An aspartate on a helix of the target, the ParE toxin of a Maricaulis type II toxin-antitoxin system, hydrogen-bonds to the backbone of an antibody loop amid largely hydrophobic neighbours. The site extends across a second helix and onto nearby strands.

Target sequence: MFQLVLTRPALDDLDHIARYIYTETGSIAAAQGFLEKLLARSRSMAASPFELGRPREELGPGIRSSVVGNYLIMTRYQGDVLLVLRYVEGHRALAHLLDEPPDP

Starting antibody Fv: VH: EVQLLESGGGLVQPGGSLRLSCAASGFTFSDYTMSWVRQAPGKGLEWVSVISGSGGSTYYADSVKGRFTISRDNSKNTLYLQMNSLRAEDTAVYYCTTSYEESVVYHLQYWGQGTLVTVSS VL: DIVMTQSPLSLPVTPGEPASISCRSSQSFLSFISKFYLDWYLQKPGQSPQLLIYLAFLRESGVPDRFSGSGSGTDFTLKISRVEAEDVGVYYCMQNRQWPLTFGQGTKLEIK

Every structure here is computed, and every statement about binding rests on calculation rather than experiment. Numbering runs sequentially along each chain, not by an antibody scheme. Antibody residues are labelled heavy or light, and unlabelled ones, like that aspartate, D15, are the target's. Each step is compared with the baseline, the best design so far.

Step 1 changes V to A at heavy position 104 and R to K at light position 59. The valine rests against R8, and the arginine's backbone hydrogen-bonds to R43. Predicted affinity rises sharply, and both mutations enter the baseline. Light K59 keeps the R43 bond, while heavy A104 forms backbone hydrogen bonds with L6 and R8 and also reaches L11. Elsewhere, heavy Y100 gains a bond to Q78, and light S31 to D15. The smaller side chain probably lets the loop approach the strand, though neither mutation is tested alone.

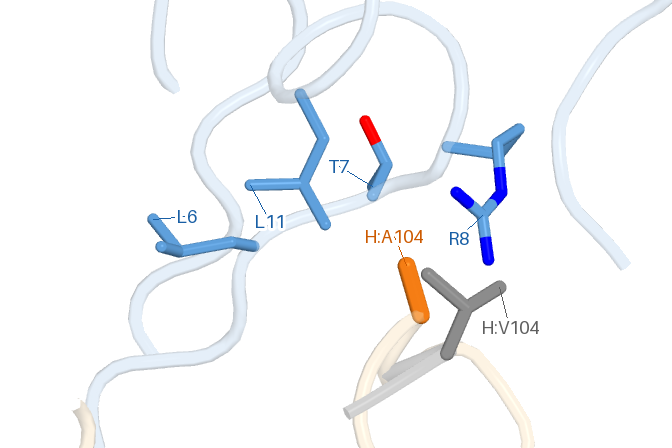
V to A at heavy position 104, with the old side chain gray, the new one orange, and target L6, T7, R8 and L11 blue. Here and below, any dashes link polar atoms that lie close in one sampled model; a bond that most other predictions lack is treated as absent in the text.

Step 2 makes S to T at heavy position 103, A to F at heavy 104, L to I at light 55 and L to N at light 58. The serine grazes V5 and L6, the alanine holds L6 and R8, light L55 brushes L6 and L39, and light L58 lies against L39 and R43. Predicted binding is far weaker. No reliable arrangement emerges, so crowding by the phenylalanine is only a guess.

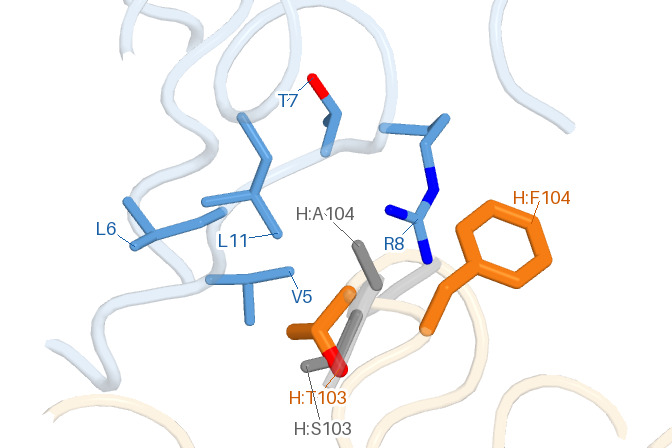
The mutations to heavy T103 and F104, overlaid on the baseline pose near V5, L6 and R8.

Step 3 pairs A to V at heavy position 104, beside L6, R8 and L11, with F to I at light position 36, whose ring meets E36. The modelled interface deteriorates badly. Valine still touches R8 and L11 but lacks the backbone bonds, and isoleucine only skims L39. A branched side chain may hold the heavy loop away, although the lost ring could also matter.

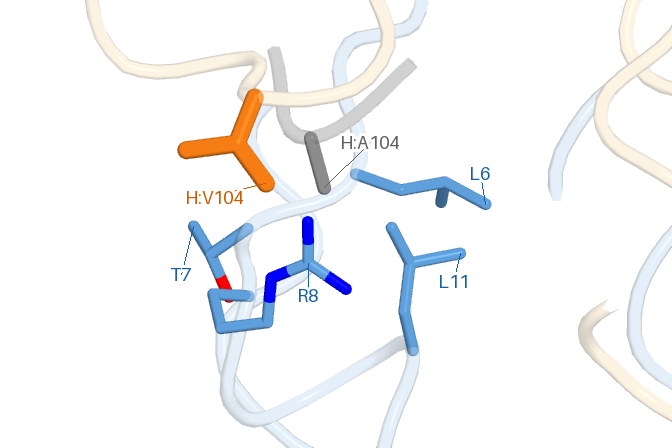
A to V at heavy position 104, beside L6, R8 and L11.

Step 4 introduces A to N at heavy position 104, Q to P at heavy 109, Y to L at light 37 and N to S at light 96. The alanine bonds to L6 and R8, the glutamine contacts Q3, the tyrosine contacts L11, and light N96 has no steady partner. The set is expected to hurt greatly. The complex cannot be placed with confidence, leaving the cause open.

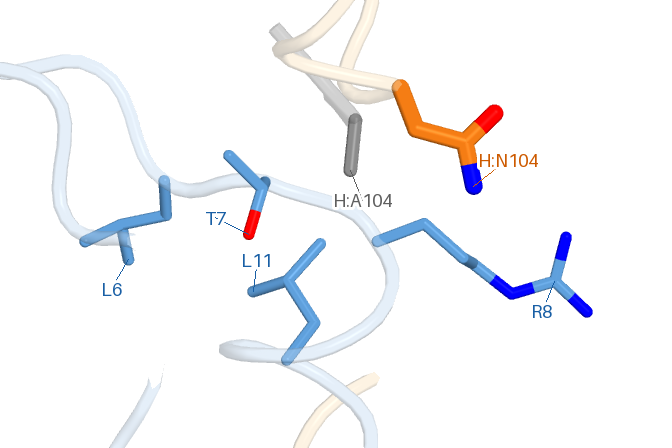
A to N at heavy position 104, near L6, R8 and L11.

Step 5 replaces tyrosines: Y to H at heavy position 32, Y to I at heavy 100, Y to G at light 37 and Y to N at light 54. Respectively, they bond to Q3; engage V5, Q78 and V81; lean on L11; and graze L4 and R43. Predicted affinity falls steeply. The new contacts are uncertain, but shedding so much aromatic surface plausibly loosens the fit.

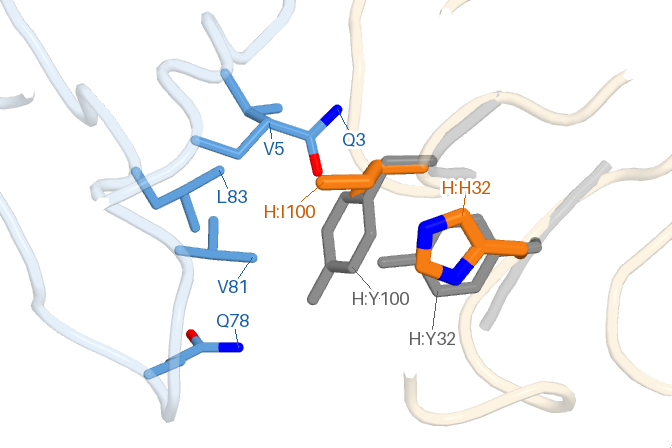
The mutations to heavy H32 and I100, with Q3, V5, Q78 and V81.

Step 6 tries A to D at heavy position 104, next to L6 and R8, and Q to S at heavy 109, against Q3. The pair is predicted to diminish binding. Aspartate keeps the L6 bond and trades the backbone bond to R8 for a salt bridge, while serine hydrogen-bonds to Q3. The salt bridge may not repay the cost of stripping water from a charge.

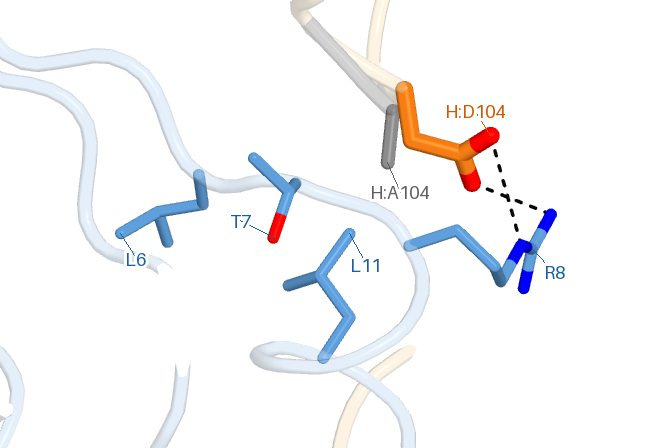
A to D at heavy position 104, alongside L6, R8 and L11.

Step 7 brings S to N at heavy position 103, which only brushes V5 and L6, and F to Y at light 36, which rests on E36. The modelled interface improves, and both are carried forward. Asparagine settles against V5 and hydrogen-bonds to the L6 backbone. Tyrosine bonds to Q32 and E36 and adds contact with L35. Together these gains appear to outweigh heavy Y100 losing its Q78 bond.

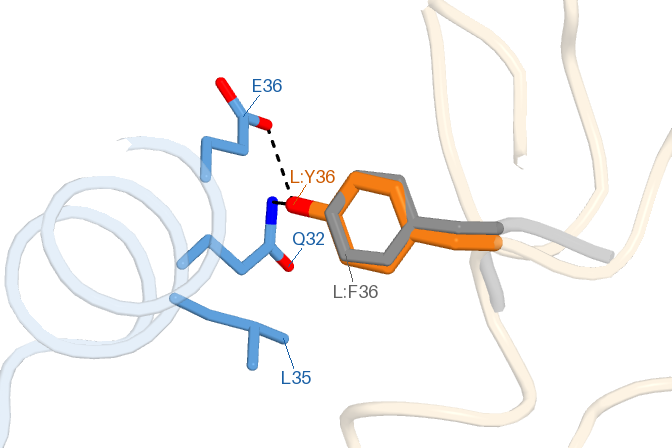
F to Y at light position 36, with Q32, L35 and E36.

Step 8 combines Y to Q at heavy position 32, Y to S at heavy 100, F to M at light 32 and Y to S at light 36. The heavy tyrosines graze Q3 and cover V5 and V81, respectively. Light F32 spans A18, R19, Y22 and A31, and light Y36 engages Q32, L35 and E36. Predicted binding is much weaker, with no dependable binding geometry. Removing rings across the site probably sacrifices too much packing.

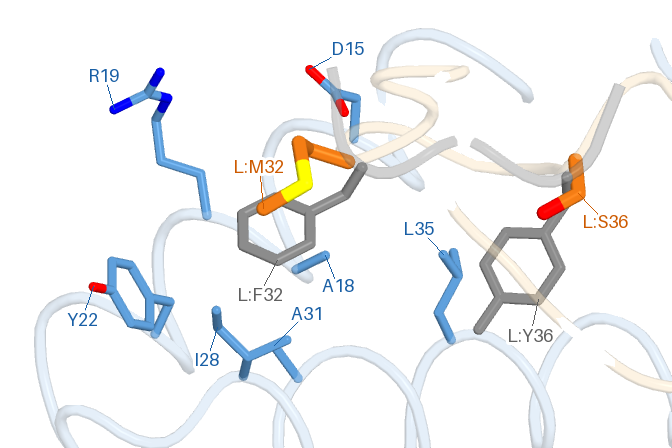
The mutations to light M32 and S36, superimposed on the baseline pose near A18, Y22 and L35.

Step 9 makes Y to W at heavy position 100, over V5 and V81, and F to H at light 57, over E36 and L39. These are expected to hurt considerably. The model settles on no clear placement; tryptophan might fit poorly, or histidine might be too polar for L39.

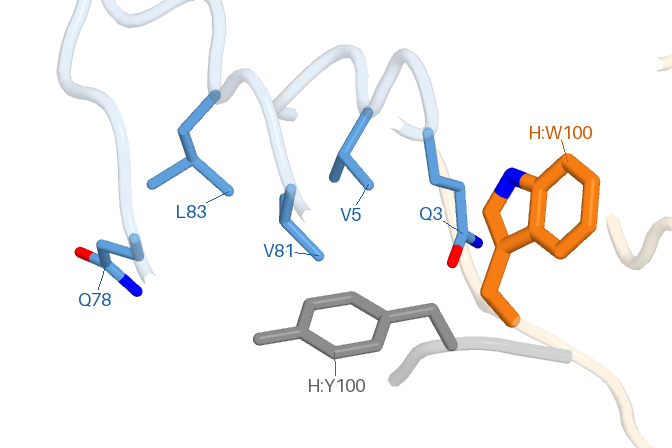
Y to W at heavy position 100, laid onto the baseline pose by V5, Q78 and V81.

Step 10 changes F to L at light position 32, which covers A18, R19, Y22 and A31, and Y to F at light 36, which bonds to Q32 and E36. Predicted affinity falls a long way. Leucine's side chain reaches only A18, phenylalanine packs without hydrogen bonds, and light I33 loses its L11 contact and D15 bond. The loop seems less well seated overall.

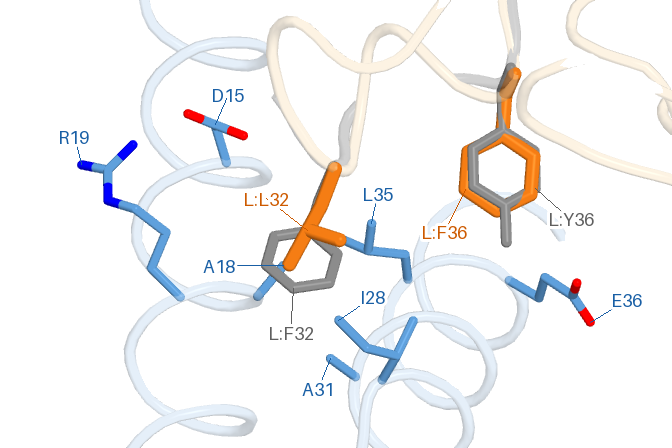
The mutations to light L32 and F36, among D15, A18, L35 and E36.

Step 11 makes S to T at heavy position 57, E to L at heavy 102, F to W at light 32 and W to L at light 99. The glutamate touches L83, the phenylalanine occupies the patch around Y22, and the others lack steady contacts. Predicted binding is stronger, and all four join the baseline. Light W32 keeps the old contacts and extends to I28 and Q32, while heavy L102 offers L83 a hydrophobic partner. Either could explain the gain; the other positions stay off the target.

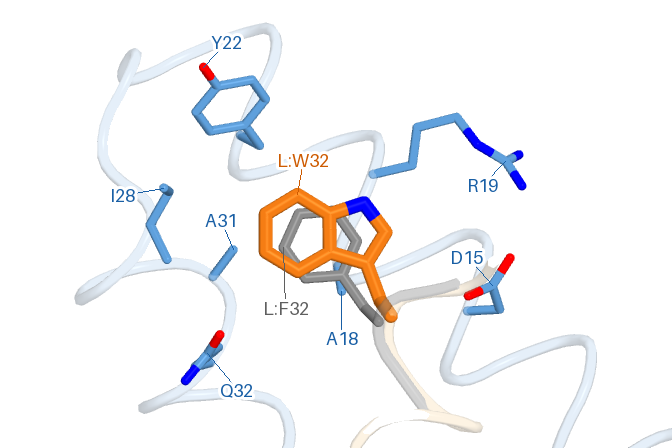
F to W at light position 32, with D15, Y22, I28 and Q32.

Step 12 pairs I to D at light position 33 with Y to F at light 37. Both original residues touch L11, and the isoleucine also nestles against L14, D15 and L35. The modelled interface deteriorates severely, leaving no trustworthy structure. A negative charge among leucines and beside D15 is the likelier culprit.

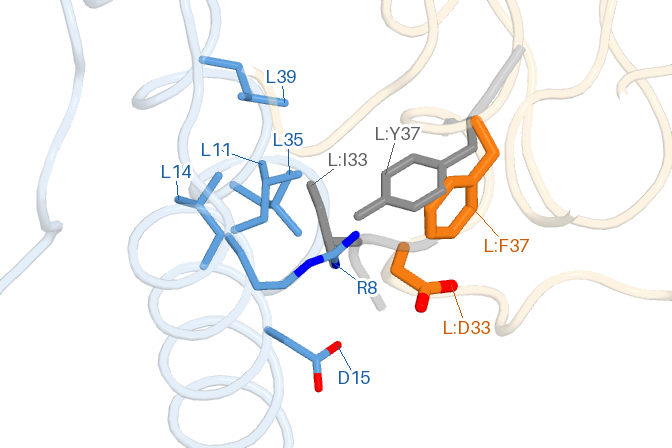
The mutations to light D33 and F37, overlaid on the baseline pose near L11, L14, D15 and L35.

Step 13 tests S to T at heavy position 99, Y to H at heavy 100, N to S at heavy 103 and Y to L at light 37. Heavy S99 has no steady partner, heavy Y100 covers V5 and V81, heavy N103 engages V5 and L6, and light Y37 meets L11. Predicted binding is essentially unchanged, and the baseline stands. Histidine retains only V5, serine loses the L6 bond, and leucine leaves L11. The contacts do not explain why this costs so little.

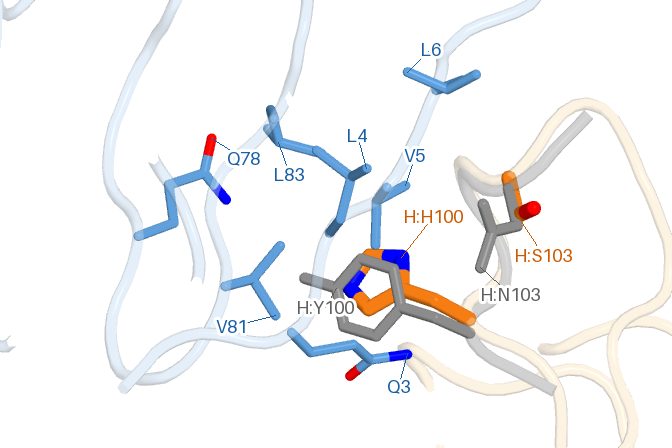
The mutations to heavy H100 and S103, near V5, L6 and V81.

Step 14 introduces Y to V at heavy position 32, L to I at heavy 102, L to F at light 55 and L to I at light 58. In order, the originals bond to Q3, touch L83, skim L6 and L39, and contact L39 and R43. The combination is predicted to diminish binding greatly. Heavy V32 leaves Q3, heavy I102 shifts to V5 and T7, and light F55 presses on L6 and L11. That ring may displace its neighbours, since heavy N103 loses its L6 bond and heavy A104 and light Y37 lose L11.

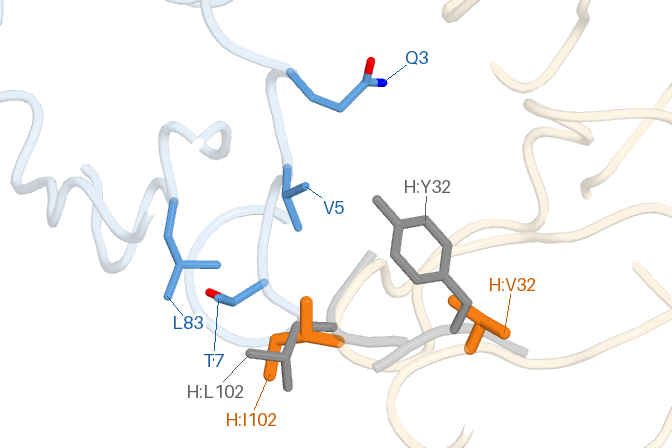
The mutations to heavy V32 and I102, with Q3, V5, T7 and L83.

Step 15 changes S to V at light position 31, which hydrogen-bonds to D15, and L to Y at light 58, against L39 and R43. Predicted affinity falls markedly. Tyrosine adds a bond to the L39 backbone, but valine abandons D15, heavy Y32 loses its Q3 bond, and light F57 leaves E36. Depriving D15 of a hydroxyl partner may be costly, or the larger ring may shift the fit.

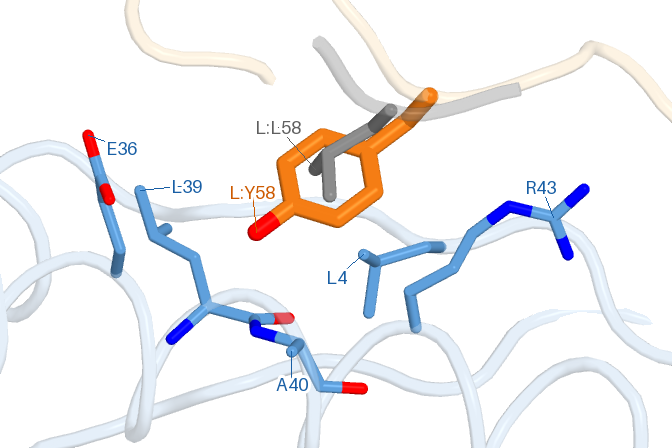
L to Y at light position 58, beside E36, L39 and R43.

The best design carries the mutations of steps 1, 7 and 11, with a confidently modelled interface and far stronger predicted binding than the start.

Final sequence: VH: EVQLLESGGGLVQPGGSLRLSCAASGFTFSDYTMSWVRQAPGKGLEWVSVISGSGGTTYYADSVKGRFTISRDNSKNTLYLQMNSLRAEDTAVYYCTTSYELNAVYHLQYWGQGTLVTVSS VL: DIVMTQSPLSLPVTPGEPASISCRSSQSFLSWISKYYLDWYLQKPGQSPQLLIYLAFLKESGVPDRFSGSGSGTDFTLKISRVEAEDVGVYYCMQNRQLPLTFGQGTKLEIK

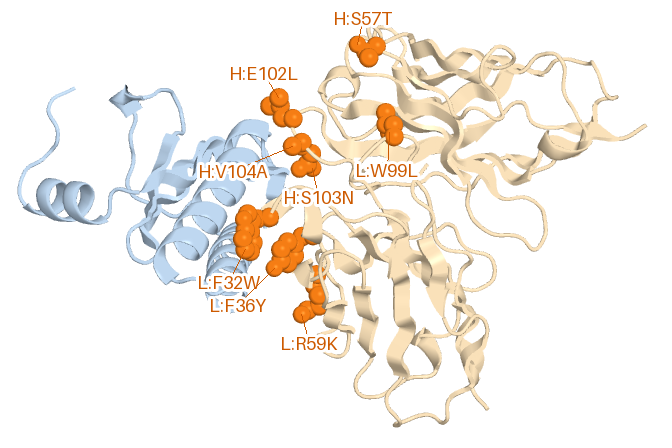
The final complex, target pale blue and antibody pale orange, with side chains that differ from the start as orange spheres.

Along the helices, the predictions favor a large aromatic at light 32, a hydrophobic side chain at light 33, and a tyrosine at light 36 to bond with Q32 and E36. Light S31 and the adjoining backbone satisfy D15, while light F57 and light L58 cover L39. Along the strands, they favor a small alanine at heavy 104 that allows backbone pairing with L6, supported by heavy L102 against L83. Heavy 100, heavy 103 and light 37 appear to tolerate some change.

Because the mutations come in groups, these preferences are inferences. They argue against bulk or charge at heavy 104, charge at light 33, removing several aromatic rings together, and gaining a new contact at the expense of the hydrogen bonds around L6 and D15.